Biochemist: The starting design is a nanobody, numbered sequentially along its chain: QVQLVESGGGLVQAGDSLRLACAASGITFSFYTMGWFRQAPGKEREYIARISYRGGSTYYADSVKGRYTISRDNAKNTAYLQMNSLKPEDTANYYCAADLIDVGDENPNVYVYWGQGTQVTVSS

Its target is a Vibrio quintilis toxin, or possibly one domain of it: MYMMKLLLAPVAQSDLKHIWQFGVDNWGVTKSNQYIDAIKSAFLTLMKQPSIGLERPGLLQDLRSHSVKSHTIFYRVLTDRVEIIRILHNRQDPGLHL

Here is the predicted structure of the unmutated complex.
Amino acid sequence: MYMMKLLLAPVAQSDLKHIWQFGVDNWGVTKSNQYIDAIKSAFLTLMKQPSIGLERPGLLQDLRSHSVKSHTIFYRVLTDRVEIIRILHNRQDPGLHL
Amino acid sequence: QVQLVESGGGLVQAGDSLRLACAASGITFSFYTMGWFRQAPGKEREYIARISYRGGSTYYADSVKGRYTISRDNAKNTAYLQMNSLKPEDTANYYCAADLIDVGDENPNVYVYWGQGTQVTVSS
């Protein structure tokens, strides 16, 4: 089955760690792991169907977004890969964090 | 700086054992499923083993099943590949890789980070 490669930007790796730690601190390791698993499942969806996200040219050229739980994945589709740029909480202003 | 560094390779005789280690830095190791691949000269890269990020699930290619054991130590940020009953056909450059998605798939595109490899040479 064809899947694009995944590239996780350094700041997006930090976003994921922060989300996990926040979940551990507030709901415990089990629930935080489940939340991270949901985000990982969304990455897989984007690798298989990279065009499903909402185009966001007003934020950055070629940027797309895809919602999962209370977060939004911001990504670009490159020649052979999906590049995860940021993973921001829905209440954050993406213009301030991109 | 993310790094995966393999070690433990070398020249051995057929029938010998080796233990490879893959030391990770710059990542939250417990998020990543760890896999081992190998590539012999002139051949395509072969997916050989995987261990889930929680350590509860393993996979082995048929070519190594029963001879290789993958393990991990999340406290040391290290994955291991124990290779027993080595054959000349096992001669290859061995790479560890980190898979964030944990899809249980041999597709190298799911692996976000790769080591530079360690050479294993098995003489007859």

How does the nanobody sit?

Structural biologist: All the structures and outcomes here are computed, and no binder has been made or measured. In CDR1, Phe31 lies against target Leu16, Lys17 and Trp20. In CDR2, Tyr53 and Arg54 meet target Asp37. In CDR3, Leu100, Ile101 and Val103 cover a hydrophobic patch around target Phe43 and Leu44, while Asn107 and Asn109 reach the toxin's N-terminal stretch.

Biochemist: The first candidate is Ile27→Thr + Val112→Ile. Ile27 grazes target Gln13, and Val112 grazes target Leu6 and Leu8. What happens?

Structural biologist: The pair is predicted to be harmless, ranking about level, so the starting design stays. Thr27 still only brushes Gln13. The longer Ile112 rests on Leu6, apparently adding little.

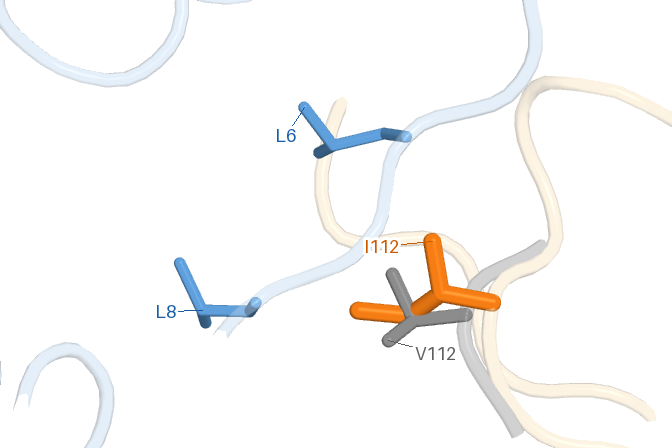
Val112→Ile near target Leu6 and Leu8, with the old side chain gray, the new one orange and target residues blue. In every panel, a dashed line is a polar contact in that particular model; some don't hold up in repeat predictions, and the text doesn't count them.

Biochemist: What about Thr28→Tyr + Phe31→Val? Thr28 hardly reaches target Lys17, while Phe31 has its packing plus a backbone hydrogen bond to target Lys40.

Structural biologist: That is a large predicted gain, and it becomes the best design so far. Tyr28 lies against target Leu16 and Lys17, with a backbone hydrogen bond to Gln13. Val31 keeps the Lys40 bond. Binder Ile27 and Tyr32 settle onto Gln13, though Asn109 loses contacts. The new ring may take over the old one's job from a better position, but neither mutation can be credited alone.

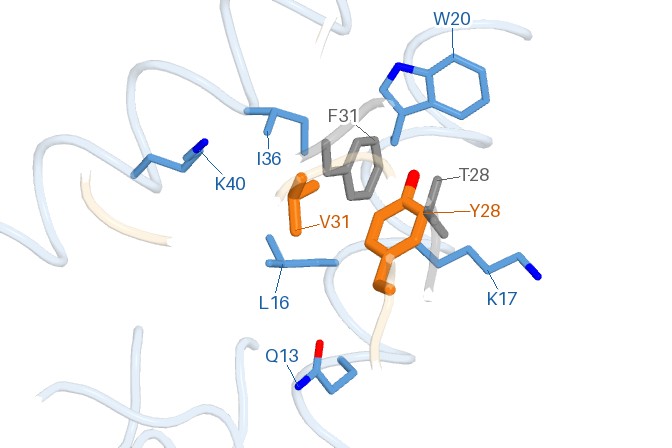
Thr28→Tyr + Phe31→Val with target Gln13, Leu16, Lys17, Trp20 and Lys40.

Biochemist: Next is Tyr28→Thr + Arg54→Thr. Tyr28 has those helix contacts, and Arg54 touches target Asn33 and forms a salt bridge with Asp37.

Structural biologist: It ranks far lower, with no reliable pose. Threonine offers neither a broad ring nor a positive charge, and either absence could matter.

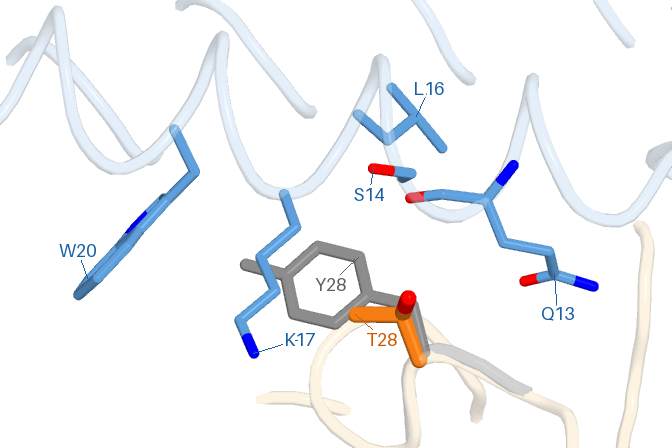
Tyr28→Thr, overlaid on the earlier pose, near target Gln13, Leu16 and Lys17.

Biochemist: And Ile27→Thr + Tyr28→Glu, where Ile27 rests on target Gln13 and Tyr28 on Leu16 and Lys17?

Structural biologist: The predicted effect is strongly negative, and the binder's placement is uncertain. Thr27 was tolerated in another setting, so suspicion falls on Glu28. A carboxylate might pair with Lys17, but it would cover Leu16 poorly.

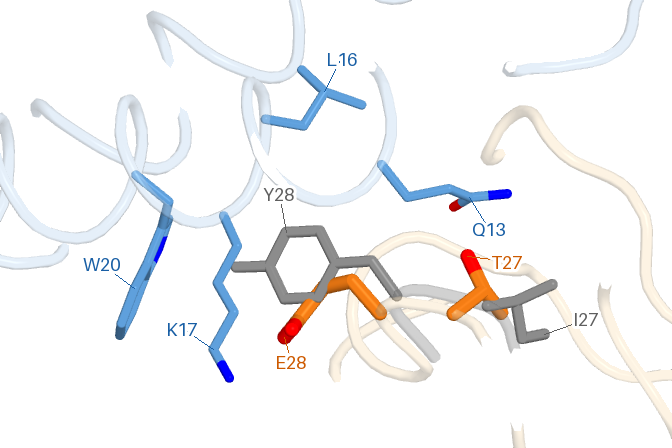
Ile27→Thr + Tyr28→Glu, overlaid on the earlier pose, near target Gln13, Leu16 and Lys17.

Biochemist: Asn109 now only skims target Lys5. How does Asn109→Tyr fare?

Structural biologist: It is inferior by the score. Tyr109 lies along Lys5 and hydrogen-bonds to the backbone of target Met3. Those added contacts look favorable and don't explain the loss.

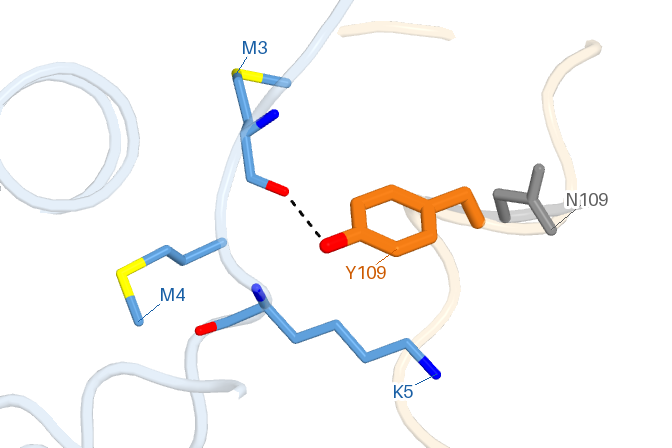
Asn109→Tyr beside target Met3, Met4 and Lys5.

Biochemist: Take Ile101→Pro + Tyr111→Asp. Ile101 sits on target Phe43, Leu44 and Met47, and Tyr111 just brushes target Lys5.

Structural biologist: A large predicted loss follows, without a trustworthy pose. Proline restricts the backbone and has less reach into that hydrophobic patch, although removing the Tyr111 ring could also unsettle the loop.

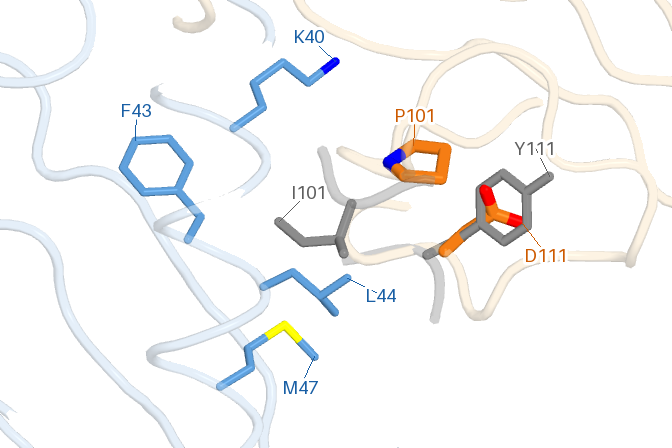
Ile101→Pro + Tyr111→Asp, overlaid on the earlier pose, with target Phe43, Leu44 and Met47.

Biochemist: Then Tyr53→Ser + Asp99→Asn? Tyr53 hydrogen-bonds to target Asp37, and Asp99 has no lasting target contact.

Structural biologist: This is predicted to be helpful, and both mutations join the best design so far. Ser53 hydrogen-bonds to target Lys40 instead, while Asn99 stays off the target. The small hydroxyl side chain may fit better, or removing a charge may suit CDR3; the pair doesn't separate these.

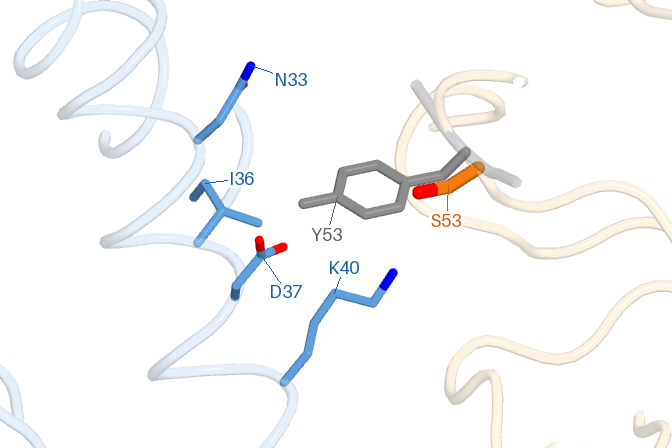
Tyr53→Ser among target Asn33, Ile36, Asp37 and Lys40.

Biochemist: Consider Ile101→Trp + Asn107→Lys. Ile101 now touches target Lys40, Phe43, Leu44 and Met47, while Asn107 has no steady partner.

Structural biologist: The candidate ranks lower. Trp101 keeps the three hydrophobic partners but loses Lys40, which forms a salt bridge with binder Asp102. Lys107 finds no partner. The indole may be too bulky, though the added charge could contribute.

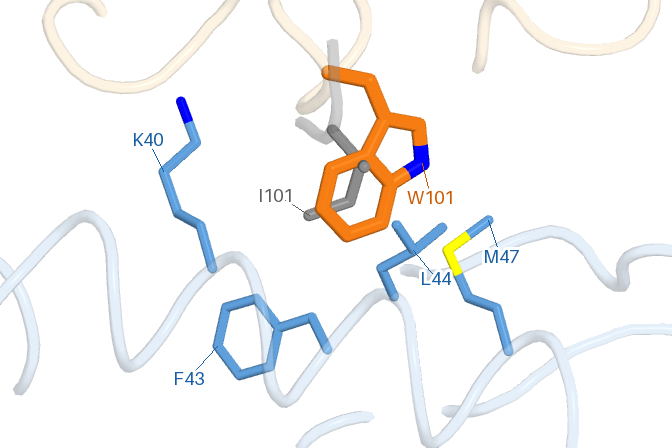
Ile101→Trp with target Lys40, Phe43, Leu44 and Met47.

Biochemist: What of Tyr32→Arg + Tyr113→Ser? Tyr32 both rests on and hydrogen-bonds to target Gln13, and Tyr113 lies against target Leu7.

Structural biologist: They are far inferior by the score. Arg32 keeps the hydrogen bond but not the packing, Ser113 loses steady contact, and binder Ile27 comes off Gln13. A polar link alone seems unable to make up for two rings.

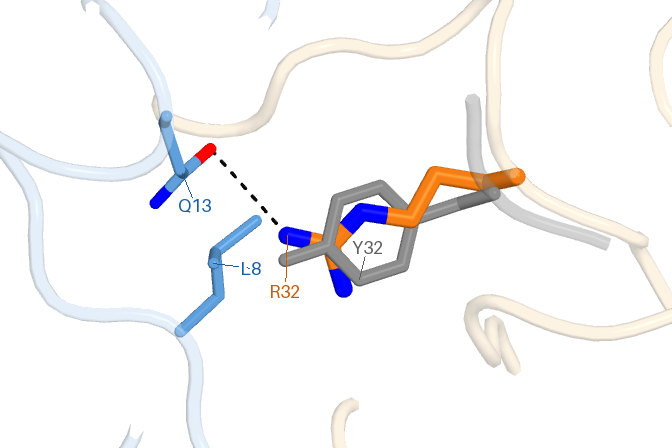
Tyr32→Arg near target Leu8 and Gln13.

Biochemist: And Tyr32→Ser alone, at that same contact with target Gln13?

Structural biologist: It is predicted to be very harmful, and no dependable pose emerges. This isolates position 32. Serine retains a hydroxyl, but probably cannot carry it far enough or supply the ring's surface.

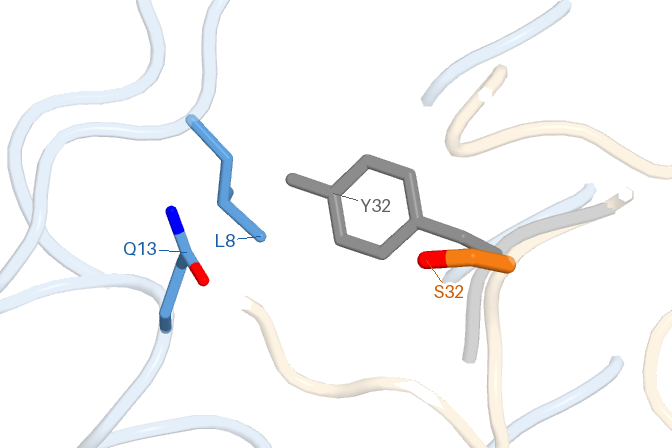
Tyr32→Ser near target Leu8 and Gln13.

Biochemist: Now Val31→Arg + Ile101→Thr. Val31 touches target Leu16 and bonds through its backbone to Lys40, and Ile101 covers the patch around target Leu44.

Structural biologist: The predicted loss is large, with the pose unresolved. Arginine would bring positive charge near target Lys17 and Lys40, and threonine would put a hydroxyl on an oily surface. Either could be responsible.

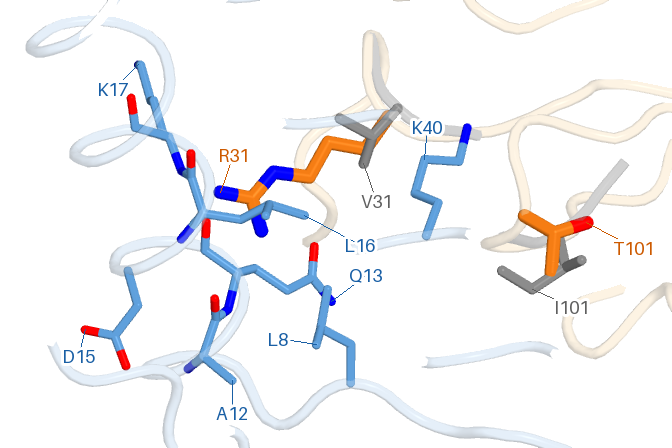
Val31→Arg + Ile101→Thr, overlaid on the earlier pose, with target Leu16, Lys17 and Lys40.

Biochemist: How about Tyr32→Thr, again at the ring that meets target Gln13?

Structural biologist: It ranks much lower. Thr32 makes no stable target contact, binder Ile27 leaves Gln13, and Leu100 shifts from target Phe43 to Leu7. The Asp102 salt bridge to target Lys40 appears without rescuing it. Tyr32 seems to help position its neighbors too.

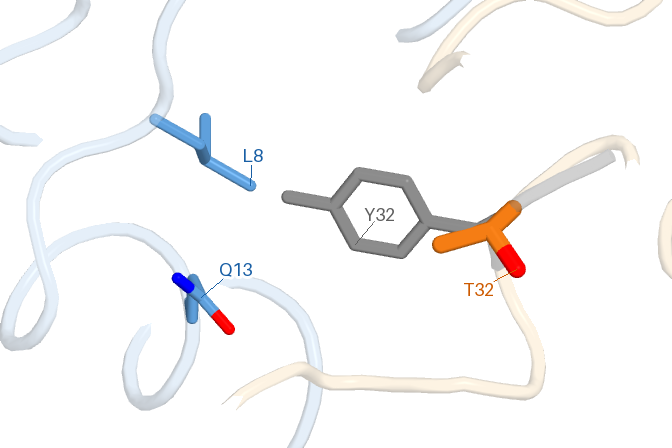
Tyr32→Thr beside target Leu8 and Gln13.

Biochemist: Next comes Tyr28→Met + Leu100→Phe. Tyr28 contacts target Gln13, Leu16 and Lys17. Leu100 touches target Leu8 and Phe43, with a backbone hydrogen bond to Lys40.

Structural biologist: The predicted effect is heavily negative. Met28 keeps the old contacts and adds target Trp20. Phe100 reaches target Leu16 but loses the backbone bond, while binder Ile101 comes away from Phe43 and Leu44, and Tyr32 stops packing on Gln13. The larger side chain at 100 may displace its neighbors, though it isn't tested alone.

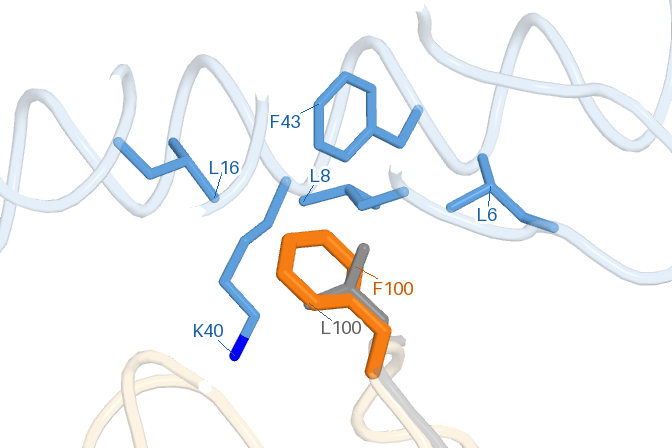
Leu100→Phe among target Leu8, Leu16, Lys40 and Phe43.

Biochemist: And Tyr28→Val + Ile101→Val? Tyr28 lies on the target's Gln13 helix, and Ile101 spans target Lys40, Phe43, Leu44 and Met47.

Structural biologist: That candidate is much inferior by the score. Val28 touches target Lys17 and Trp20 but loses Leu16 and the Gln13 bond. Val101 retains only Phe43 and Leu44. Both remain hydrophobic, so reach and shape probably matter as well.

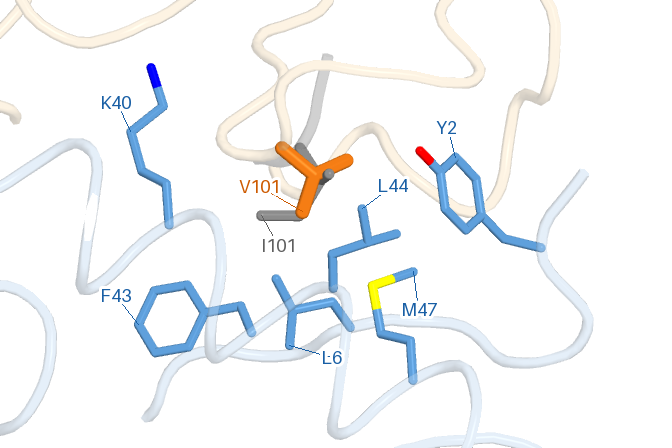
Ile101→Val with target Lys40, Phe43, Leu44 and Met47.

Biochemist: What does Gly26→Thr + Arg54→Asn do? Gly26 scarcely meets target Gln13, and Arg54 contacts target Asn33 and Asp37.

Structural biologist: It is predicted to be strongly harmful, leaving the placement in doubt. Neutral asparagine cannot form the salt bridge, and replacing glycine may strain CDR1. Their shares are unknown.

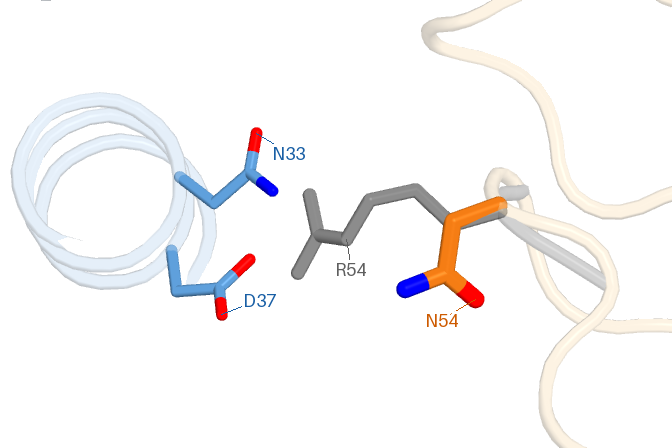
Arg54→Asn, overlaid on the earlier pose, near target Asn33 and Asp37.

Biochemist: Asp105 has no persistent target contact. What about Asp105→Phe?

Structural biologist: It is a predicted gain, carried forward as the best design so far. Phe105 has no persistent contact either, so the contacts don't explain it. An effect on the loop's shape or charge is only a guess.

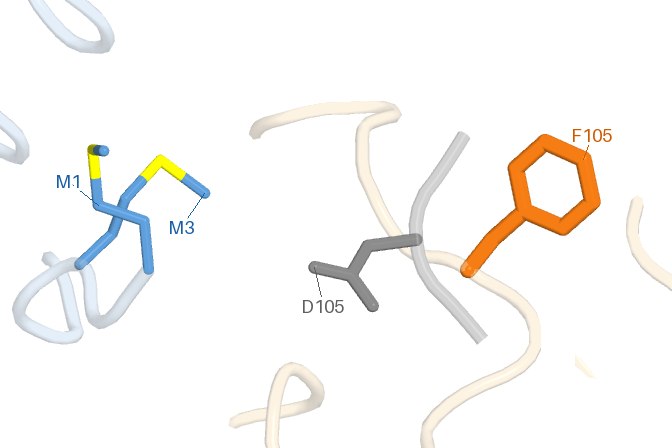
Asp105→Phe with target Met1 and Met3.

Biochemist: Then Leu100→Tyr + Asn109→Thr? Leu100 meets target Leu8, Phe43 and Lys40, and Asn109 grazes target Lys5.

Structural biologist: The pair ranks far lower and yields no credible pose. As with phenylalanine, a ring at 100 may crowd the site, but Thr109 could share the blame.

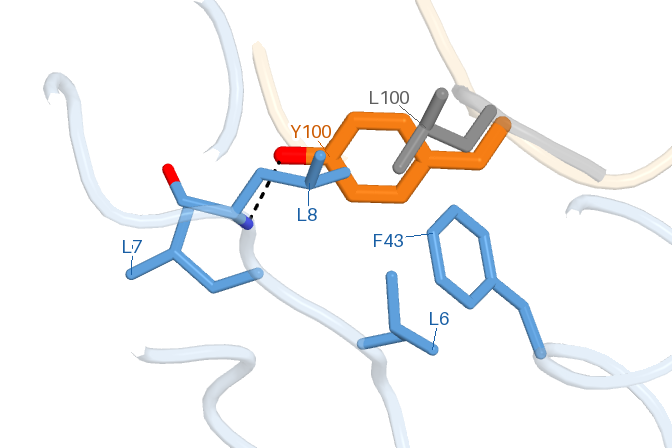
Leu100→Tyr near target Leu6, Leu7, Leu8 and Phe43.

Biochemist: How does Tyr28→Thr + Arg54→Thr fare in this background? Tyr28 still lies on target Leu16 and Lys17, and Arg54 still pairs with target Asp37.

Structural biologist: Again there is a large predicted loss and no settled pose. The mutations adopted since evidently don't compensate for removing the ring and the charge together.

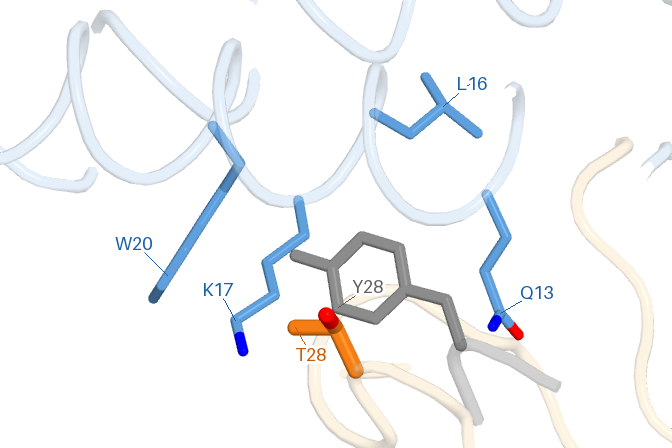
Tyr28→Thr near target Gln13, Leu16, Lys17 and Trp20.

Biochemist: Which design is best overall?

Structural biologist: The one carrying Thr28→Tyr + Phe31→Val + Tyr53→Ser + Asp99→Asn + Asp105→Phe. It ranks far higher than the start, and its interface is predicted with confidence. Its sequence is: QVQLVESGGGLVQAGDSLRLACAASGIYFSVYTMGWFRQAPGKEREYIARISSRGGSTYYADSVKGRYTISRDNAKNTAYLQMNSLKPEDTANYYCAANLIDVGFENPNVYVYWGQGTQVTVSS

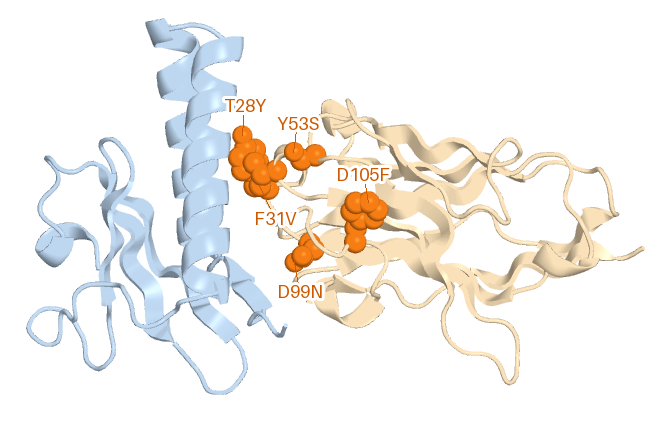
The final complex, with the target pale blue, the binder pale orange and side chains that differ from the start as orange spheres.

Biochemist: So what does this target want from a binder?

Structural biologist: The predictions favor a CDR1 with Tyr28 across target Leu16 and Lys17, a compact Val31, and Tyr32 against target Gln13. Tyr32 has the clearest support, since single mutations test it. In CDR2, they favor positively charged Arg54 opposite target Asp37. In CDR3, they favor medium-sized aliphatic side chains: Leu100 on target Leu8 and Phe43, and Ile101 on Leu44 and Met47. Binder Val103, Val112 and Tyr113 extend the contact along the toxin's N-terminal stretch, and the backbone at 31 and 100 hydrogen-bonds to target Lys40. Ser53 with Asn99, and Phe105, are also favored, for less clear reasons.

The predictions argue against small polar residues at 32. Less directly, because those mutations come in pairs, they argue against losing the ring at 28 or the charge at 54, placing aromatics at 100, and making 101 smaller, bulkier or polar. Extra contacts alone don't ensure a predicted gain, especially when the central ones are disturbed.